# Fitting a nanobody to 2-phospho-L-lactate guanylyltransferase

A leucine projects from a helix of the target, 2-phospho-L-lactate guanylyltransferase from Actinomycetota, and meets several side chains of the starting nanobody (VHH) at once. Beside it runs a strand whose backbone hydrogen-bonds to the nanobody's CDR3 loop. All structures here are predicted, and every binding outcome is calculated from them rather than measured.

Target sequence: MRTPSRSPYAGGMSDVVDKRALTIALPIRSFSGGKERLSSRLSSHQRRSLAHQMCTNLLEAVRSFHVIVVTNDAEVEQWAQQQHVDVVNPDAVGLNVAADAARAWARDHHREQIMIVHSDVPRPEALPLVCALEGIAIVPDHQRNGTNVFSLPVQADVEFSYGEGSFQRHVTRASAAARQTPCKLHIVRHHQLGLDIDTPNDLAHPLAAPAIKEFLS

Starting nanobody: QVQLVESGGGLVQAGGSLRLSCAASESLLKTLPIGWFRQAPGPEREFVATINWDGKLTYYRNSVKGRFTISRDNAKNTVYLQMNNMKPEDTAVYYCAAVVKDSENKKLLELYWGQGTQVTVSS

Folding the sequences together gives this model.
């Protein structure tokens, strides 16, 4: 029978001891430059506030894990530093470059697993269940077009191909890599993790409302 | 169809202990990660602990490390959360959640939530 740790040990004094060295990477290009399709409903200031709030909620959902923020934006970098989260600066702009930089960082720091999470997910609460999956895990968006979460061993030979249609390209490449590693490939369908905020209709989605209620006026 | 039923909630004094159970309607043998989450009034549902299929990979929210222990008994299709040295801030509705294979496409996984059990820690 396992006993609890010593009574004077208070949680939160040090980082989680991660038996599998997992790093969660949050690529965040900026708070101000995104969500242009929302401009019919939200001002520039409101879109920035929404992006900032969603990133904050995402970080809080995974704060007990090892997290890096991947960005070249000074405002995002300052925000991450204030949250006491390490920042990785990729060589260029773009999600594929950010994902490559995150994996390279993880390899250089002797991590075993990298999980890349898209910042547009308003309901990130279930992410810790994906963190407990071994091998490769992919969470598509609702339309099975994009890739909201991509978790893989850092040595898995996968070329990232984010963008329109990325889910199918990533599944094809991850299937090949899973055989070579070897490891399991998991495709995780989840109503909350598959939701992302991109268009005005997404703001009204019932599952999004608790995370963004201040923007639903 | 998977159903998850939490039990073991109740009222406990600060410093006390409770053990939550999450019973699954289908076998947890060879199943995927299961976890505990909680929702207090006001704040969003938050992660508490997760455990992988063989029990060797666990994660804990920082505020519960050293006080809470997640475990599983695959023969009983049950996951446990042992909560020791409880504090008023642990007061919440506790939910279990599981990742399971889709009935039609075994390569697909879905996440299921239980209905929750109330835990109240009095000072």
């Amino acid at each position: 029978m396992r006993t609890p740790s010593r009574s004077p040990y208070a949680g939160g004094m040090s980082d989680v001891v991660d038996k599998r060295a997992l790093t969660i990477a949050l690529p965040i290009r900026s708070f101000s430059g995104g969500k242009e399709r929302l401009s019919s409903r939200l001002s520039s200031h409101q879109r920035r506030s929404l992006a900032h709030q969603m990133c904050t909620n995402l970080l809080e959902a995974v704060r007990s894990f090892h997290v890096i923020v991947v960005t070249n934006d000074a405002e995002v970098e300052q925000w991450a530093q204030q949250q006491h989260v390490d920042v990785v600066n990729p060589d260029a702009v773009g999600l594929n470059v950010a994902a490559d930089a995150a994996r390279a960082w993880a390899r250089d720091h002797h991590r075993e697993q990298i999980m890349i999470v898209h910042s547009d997910v308003p309901r990130p609460e279930a992410l810790p269940l994906v963190c407990a999956l071994e091998g490769i895990a992919i969470v598509p968006d609702h339309q099975r077009n994009g890739t909201n979460v991509f978790s893989l061993p850092v040595q898995a030979d996968v070329e990232f191909s984010y963008g329109e249609g990325s889910f199918q390209r990533h599944v094809t490449r991850a299937s090949a890599a899973a055989r070579q590693t070897p490891c399991k490939l998991h495709i995780v369908r989840h109503h909350q993790l598959g939701l992302d905020i991109d268009t005005p209709n997404d703001l009204a989605h019932p599952l999004a409302a608790p995370a963004i209620k201040e923007f639903l006026s | 169809q998977v159903q998850l039923v939490e039990s073991g909630g109740g009222l406990v004094q600060a410093g006390g202990s409770l053990r939550l159970s999450c019973a699954a309607s289908e076998s947890l043998l060879k199943t995927l990660p299961i976890g505990w989450f909680r929702q207090a009034p006001g704040p969003e549902r938050e992660f508490v602990a997760t455990i992988n299929w063989d029990g060797k990979l666990t994660y804990y929210r920082n505020s519960v490390k050293g006080r809470f222990t997640i475990s599983r008994d695959n023969a009983k299709n049950t996951v446990y959360l042992q909560m020791n040295n409880m504090k008023p801030e642990d007061t919440a509705v506790y939910y279990c959640a599981a990742v399971v294979k889709d009935s039609e496409n075994k390569k697909l996984l879905e996440l299921y939530w239980g209905q929750g059990t109330q835990v109240t820690v009095s000072s």

Numbering is sequential along each chain, without an antibody scheme. The helical leucine is the target's Leu129, and the strand includes its His186 to Arg189. Every substitution is in the binder. Each candidate is built from and compared with the reference, the best design so far, which at first is the starting nanobody.

## Glycine 35 to aspartate, valine 99 to isoleucine

Gly35 in CDR1 grazes the target's Leu129, and Val99 in CDR3 rests against it. What happens when both grow?

Prediction: The candidate is expected to be a much weaker binder, and no reliable pose emerges. Aspartate may force a charge into a tight, nonpolar spot, though the two substitutions cannot be separated.

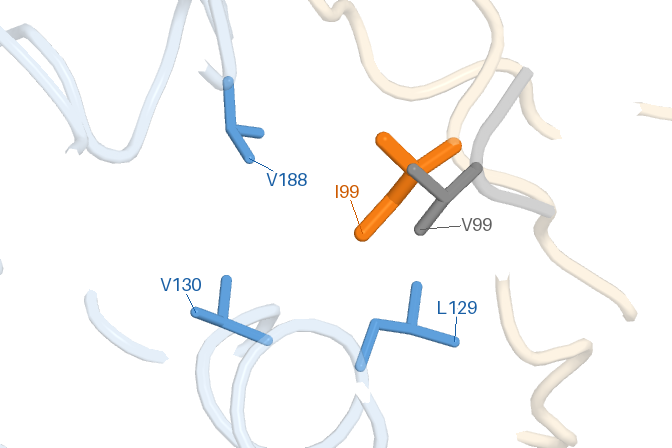
Valine 99 to isoleucine is laid onto the reference pose near Leu129, Val130 and Val188, with the old side chain gray, the new one orange and target residues blue. In every panel, a dashed line is a polar contact in that particular model; a bond that most other predictions lack is treated as absent in the text.

## Valine 99 to tyrosine, leucine 109 to phenylalanine, leucine 111 to arginine

In CDR3, Val99 touches the target's Leu129, Leu111 its Leu129 and His190, and Leu109 its Leu133, His186 and Val188. The backbone at 109 also bonds to the target's Ile187 and Arg189. How do larger residues fare?

Prediction: The set is predicted to be strongly deleterious. Without a dependable pose, crowding between CDR3 and the target is only a guess.

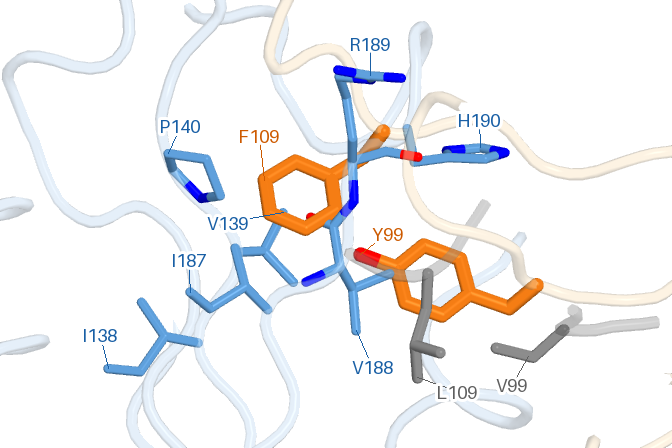
Leucine 109 to phenylalanine and valine 99 to tyrosine are laid onto the reference pose near target Ile187 to His190.

## Valine 99 to glutamate, leucine 109 to arginine

Val99 covers the target's Leu129, and Leu109 its Leu133, His186 and Val188. What do charges do here?

Prediction: The calculation disfavors the pair. The pose shifts: Glu99 keeps the target's Leu129 and hydrogen-bonds to its His190, while the backbone of Arg109 now pairs with its Arg189 and His191. The old side-chain packing at 109 disappears, suggesting that polar bonds poorly replace hydrophobic cover.

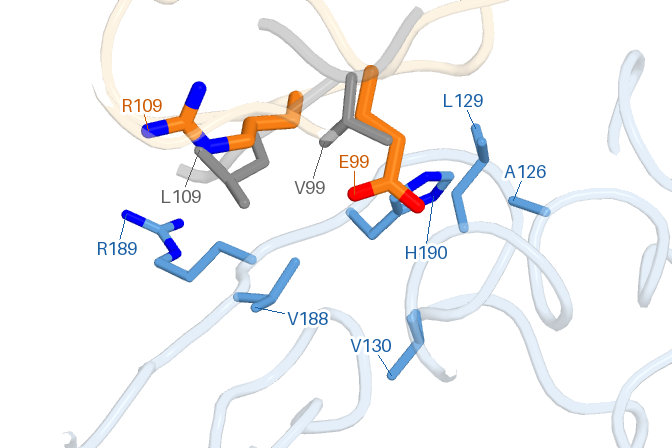
Leucine 109 to arginine and valine 99 to glutamate appear near target Leu129 and Val188 to His190, with the old binder laid onto the new pose.

## Alanine 97 to phenylalanine, valine 99 to phenylalanine

CDR3's Ala97 brushes the target's Leu129, and Val99 leans on it. What do two rings change?

Prediction: The pair is predicted to be neutral. Both rings meet the target's Leu129, and Phe99 reaches its Leu133. The binder's Thr50 loses the target's Pro128 and Leu129, so gains and losses may cancel.

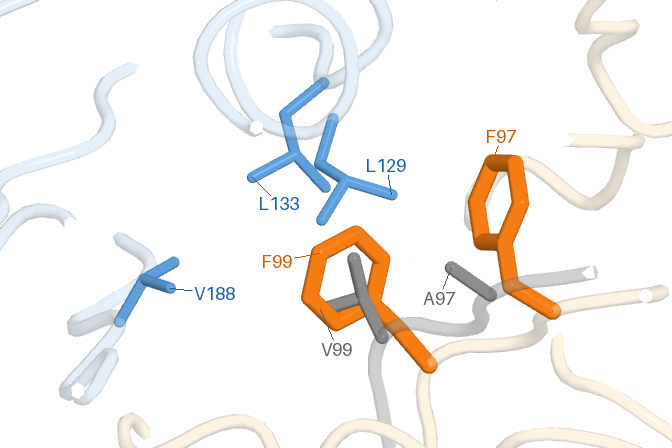
Valine 99 to phenylalanine and alanine 97 to phenylalanine are shown with target Leu129, Leu133 and Val188.

## Leucine 32 to phenylalanine, tyrosine 59 to leucine, leucine 109 to glutamate

CDR1's Leu32 has no stable partner. CDR2's Tyr59 hydrogen-bonds to the target's Asp18 and lies against its Leu22, Phe65 and Ala132, while Leu109 covers its Leu133, His186 and Val188. How does this combination compare?

Prediction: A weaker binder is expected. Phe32 skims the target's His186, and Glu109 hydrogen-bonds to that histidine but gives up the target's Leu133. Leu59 loses the target's Asp18 and Leu22. The shorter reach at 59 and a charge beside the target's Val188 are both plausible costs.

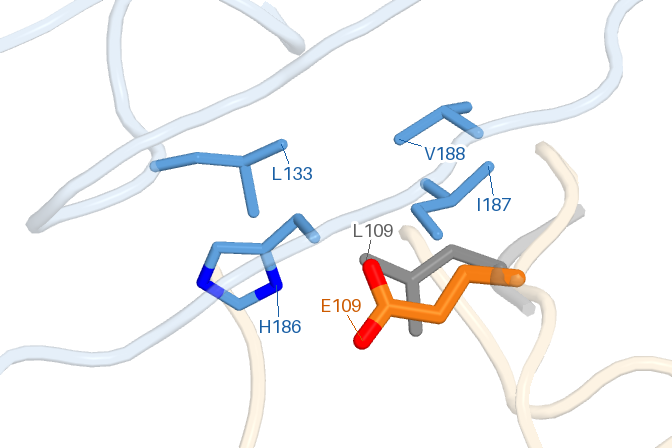
Leucine 109 to glutamate is shown with target Leu133, His186, Ile187 and Val188.

## Leucine 32 to lysine, glycine 35 to methionine, tyrosine 59 to phenylalanine

Leu32 lacks a lasting contact, Gly35 just reaches the target's Leu129, and Tyr59 bonds to its Asp18 while packing against its Leu22, Phe65 and Ala132. What is the joint effect?

Prediction: The calculation strongly disfavors the candidate and finds no trustworthy pose. Phenylalanine lacks the hydrogen-bonding hydroxyl, and position 35 may have no room for a side chain, charged or not.

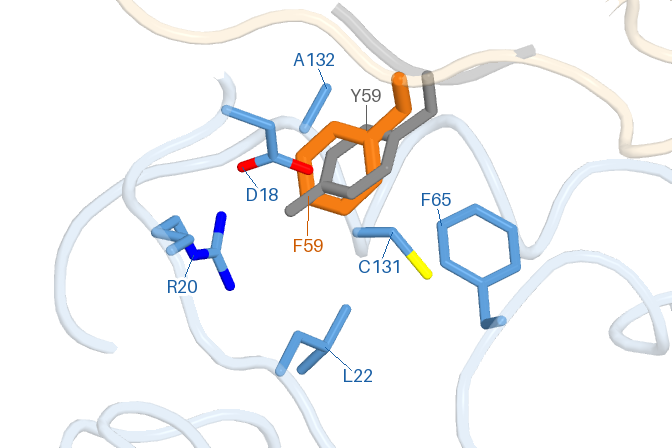
Tyrosine 59 to phenylalanine is shown with target Asp18, Leu22, Phe65 and Ala132.

## Valine 99 to leucine, lysine 107 to arginine

Val99 contacts the target's Leu129, and CDR3's Lys107 makes only a backbone bond to its Ile187. What follows from lengthening both?

Prediction: This candidate is expected to be a stronger binder and becomes the reference, carrying both substitutions forward. Leu99 spans the target's Leu129 and Leu133. Arg107 keeps the backbone bond, hydrogen-bonds to the target's Ser175 and lies along its Leu185. Each seems to extend its reach while preserving its chemistry, and either could supply the gain.

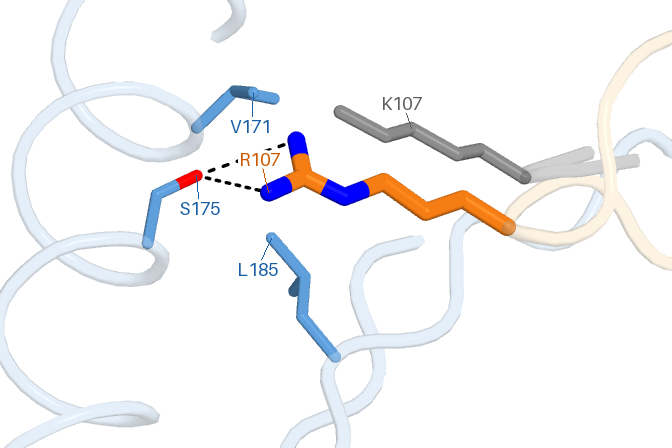
Lysine 107 to arginine is shown with target Val171, Ser175 and Leu185.

## Leucine 57 to phenylalanine, tyrosine 59 to glycine

CDR2's Leu57 touches the target's Lys19, Arg20 and Ala132, and Tyr59 its Leu22, Phe65 and Ala132. What if the ring moves from 59 to 57?

Prediction: The exchange is predicted to be deleterious. Phe57 meets the target's Asp18, Arg20, Phe65, Cys131 and Ala132, but Gly59 hardly reaches its Phe65. The new ring apparently cannot make up for the missing tyrosine.

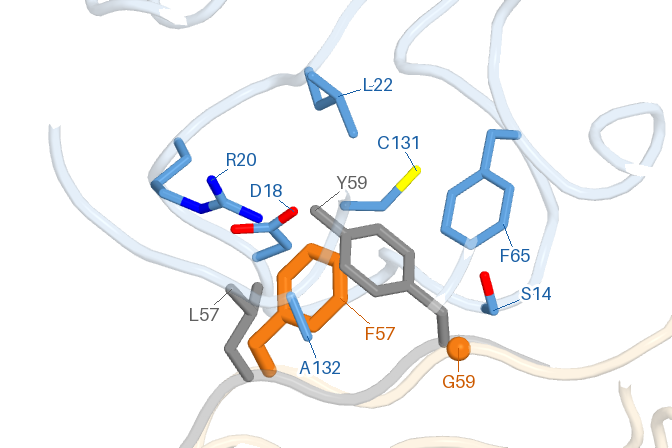
Leucine 57 to phenylalanine and tyrosine 59 to glycine are shown with target Arg20, Leu22, Phe65 and Ala132.

## Tyrosine 59 to leucine, leucine 99 to isoleucine, aspartate 102 to glutamate

Tyr59 lies against the target's Leu22, Phe65 and Ala132, Leu99 spans its Leu129 and Leu133, and CDR3's Asp102 now only grazes its Arg189. How much do these changes of shape matter?

Prediction: A far weaker binder is expected. Leu59 trades the target's Leu22 for Cys131, Ile99 adds the target's Val130, and Glu102 has no steady partner. The contacts do not explain so large a drop.

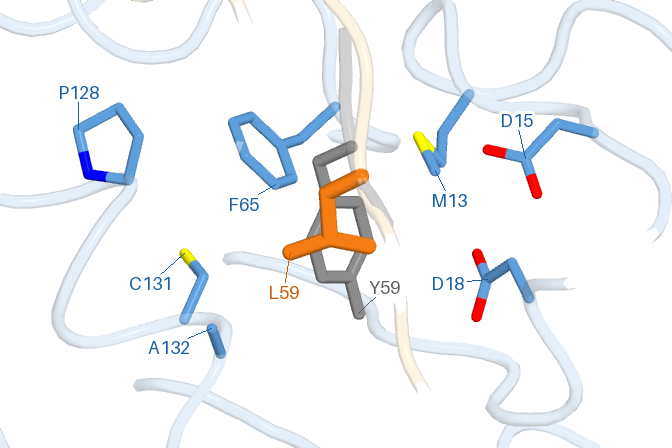
Tyrosine 59 to leucine is shown with target Asp18, Phe65, Cys131 and Ala132.

## Alanine 97 to tryptophan, arginine 107 to serine, leucine 108 to glycine

Ala97 skims the target's Leu129. Arg107 engages its Ser175, Leu185 and Ile187, and Leu108 its Ile187 and Arg189. What comes of redistributing CDR3's bulk?

Prediction: The candidate is disfavored by the calculation. Trp97 meets the target's Ala126 and Leu129, but Ser107 and Gly108 scarcely touch its Ile187. The lost hold on the strand probably outweighs the added helix contact.

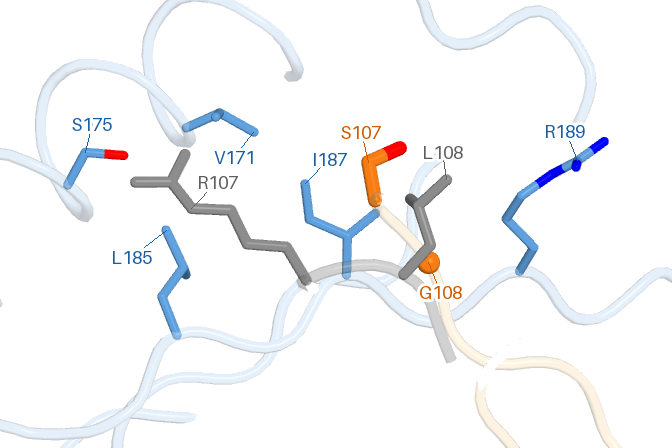
Arginine 107 to serine and leucine 108 to glycine are shown with target Ser175, Leu185, Ile187 and Arg189.

## Lysine 56 to arginine, leucine 57 to asparagine, leucine 108 to isoleucine

CDR2's Lys56 brushes the target's Lys19. Leu57 contacts its Lys19, Arg20 and Ala132, and Leu108 its Ile187 and Arg189. Where do these substitutions leave the design?

Prediction: They are predicted to be neutral, and the reference stands. Arg56 forms a salt bridge and Asn57 a hydrogen bond with the target's Glu134. Asn57 otherwise keeps only the target's Arg20, and Ile108 only its Arg189, so polar gains may just offset lost packing.

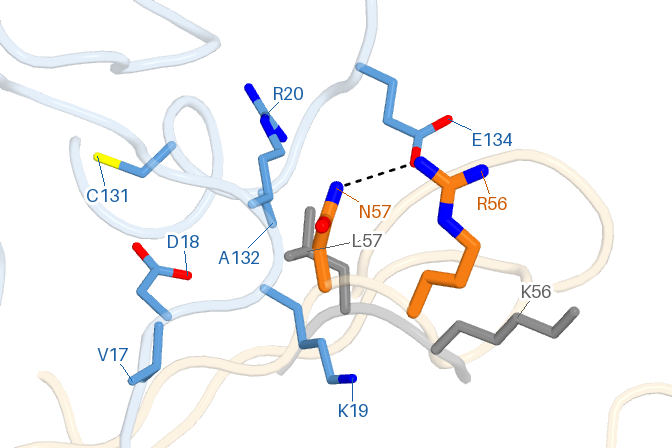
Leucine 57 to asparagine and lysine 56 to arginine are shown with target Lys19, Arg20, Ala132 and Glu134.

## Glycine 35 to aspartate, alanine 97 to proline, leucine 108 to lysine

Gly35 and Ala97 lightly touch the target's Leu129, and Leu108 rests on its Ile187 and Arg189. What do two charges and a proline do?

Prediction: The set is predicted to be highly deleterious, leaving no credible pose. Aspartate may crowd position 35, proline may distort the base of CDR3, and lysine may repel the target's Arg189.

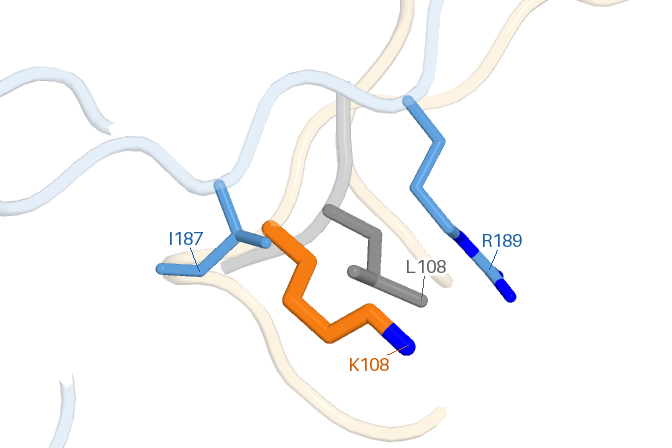
Leucine 108 to lysine is shown with target Ile187 and Arg189.

## Leucine 32 to asparagine, glutamate 110 to tyrosine

In this reference, Leu32 contacts the target's Leu133, and CDR3's Glu110 forms a salt bridge with its Arg189. How do uncharged polar replacements compare?

Prediction: The candidate is expected to be a much weaker binder. The pose moves, leaving Asn32 without a stable partner and Tyr110 at the target's Gln82 backbone and His84. The salt bridge, the leucine or both may help position the nanobody.

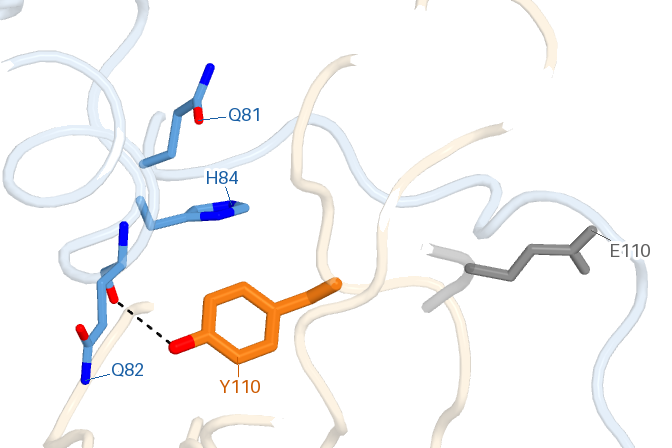
Glutamate 110 to tyrosine appears near target Gln81, Gln82 and His84, with the old binder laid onto the new pose.

## Asparagine 52 to histidine, glycine 55 to proline, leucine 111 to phenylalanine

In CDR2, Asn52 hydrogen-bonds to the target's Glu134 and Gly55 has no regular contact. Leu111 touches the target's Leu129 and His190. What happens with rings at all three?

Prediction: The calculation disfavors them. Phe111 adds the target's Ala126, Val130 and Val188, His52 moves its hydrogen bond to the target's Ala132 backbone, and Pro55 stays unengaged. Losing the Glu134 bond or straining CDR2 with proline could outweigh the wider packing.

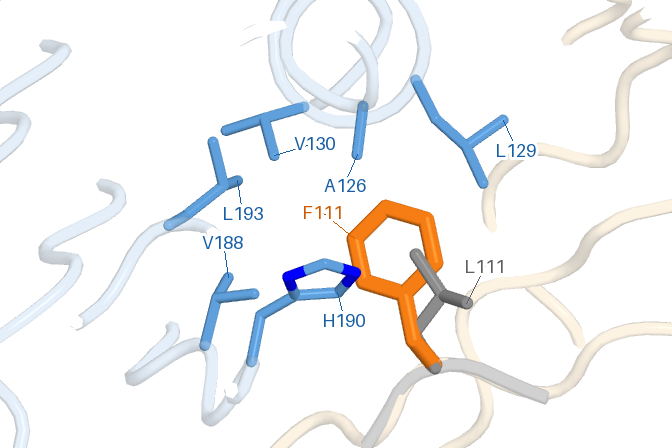
Leucine 111 to phenylalanine is shown with target Ala126, Leu129, Val130, Val188 and His190.

## Alanine 97 to serine, leucine 108 to isoleucine, glutamate 110 to proline

Ala97 grazes the target's Leu129, Leu108 contacts its Ile187 and Arg189, and Glu110 pairs with that arginine. How does this version of CDR3 fare?

Prediction: It is strongly disfavored by the calculation, with no convincing pose. Ile108 appears earlier in a neutral candidate, so suspicion falls more on the others, especially Pro110, which removes the charge and constrains the backbone beside the strand.

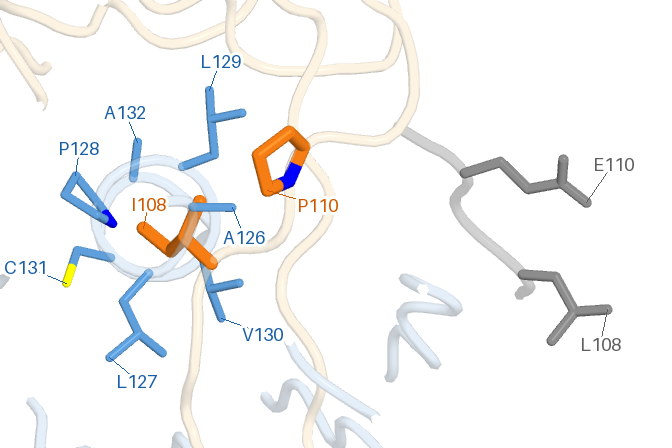
Leucine 108 to isoleucine and glutamate 110 to proline are laid onto the reference pose, with target Ala126 to Ala132 drawn.

## Proline 33 to valine, leucine 109 to valine, leucine 111 to histidine

CDR1's Pro33 touches the target's Leu129, Ala132 and Leu133. Leu109 covers its Leu133, His186 and Val188, and Leu111 its Leu129 and His190. What do two valines and a histidine bring?

Prediction: The set is predicted to be beneficial, and all three substitutions enter the new reference. Val33 keeps proline's partners. Val109 releases the target's Leu133 but retains its other packing and backbone bonds, while His111 leaves the target's Leu129 and hydrogen-bonds to its His190. Valine's preference for strands and the new bond may both help, though no substitution is isolated.

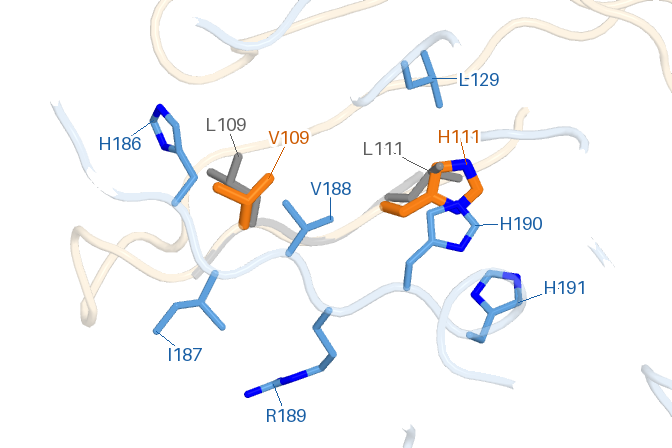
Leucine 109 to valine and leucine 111 to histidine are shown with target Leu129 and His186 to His190.

## Isoleucine 34 to valine, lysine 101 to arginine

CDR1's Ile34 brushes the target's Leu129, and CDR3's Lys101 sits near the like charge of its Lys184. What do these conservative substitutions change?

Prediction: The pair is predicted to be neutral and is not kept. Val34 still only skims the target's Leu129, and Arg101 grazes its His186. Both positions seem peripheral to the interface.

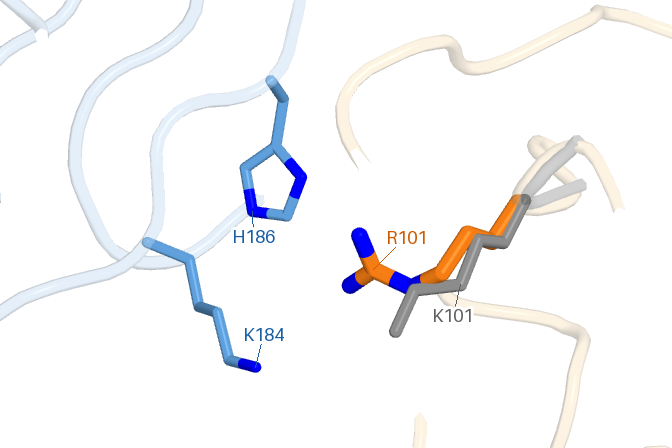
Lysine 101 to arginine is shown with target Lys184 and His186.

## The resulting design

The best design combines proline 33 to valine, valine 99 to leucine, lysine 107 to arginine, leucine 109 to valine and leucine 111 to histidine. Its interface is modelled with confidence, and it is expected to be a much stronger binder than the starting nanobody.

Final nanobody: QVQLVESGGGLVQAGGSLRLSCAASESLLKTLVIGWFRQAPGPEREFVATINWDGKLTYYRNSVKGRFTISRDNAKNTVYLQMNNMKPEDTAVYYCAALVKDSENKRLVEHYWGQGTQVTVSS

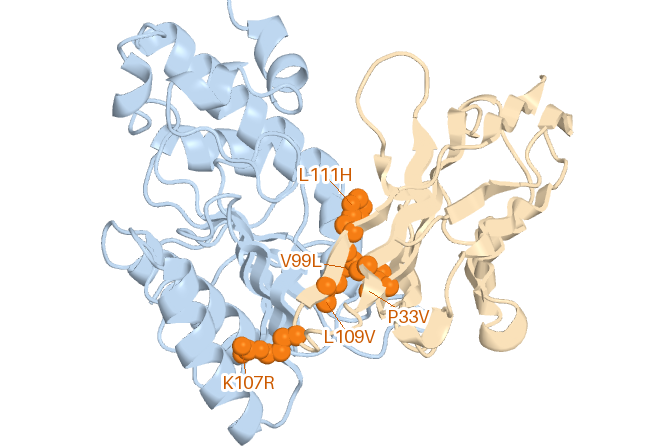
The whole final complex shows the target in pale blue and the binder in pale orange, with side chains that differ from the start as orange spheres.

## What this target wants from a binder

The predictions favor nonpolar cover for the target's Leu129, Ala132 and Leu133, supplied by the binder's Leu32, Val33, Phe37 and Leu99. Nearby, they favor tyrosine at binder position 59, against the target's Phe65, and an asparagine at 52 that bonds to its Glu134.

Along the strand, they favor CDR3 backbone bonds to the target's Ile187 and Arg189. The preferred binder side chains are arginine at 107 for the target's Ser175 and Leu185, an aliphatic residue at 108, compact valine at 109 for its Val188, glutamate at 110 for its Arg189, and histidine at 111 for its His190.

The calculation disfavors candidates that enlarge Gly35, replace Leu32, Tyr59 or Glu110, introduce proline, put isoleucine at 99, or place a charge at 99 or 109. Because substitutions always arrive in groups, these single-position lessons are inferences. Extra contacts alone do not bring a predicted gain, and both favored candidates keep the helix covered and the strand paired.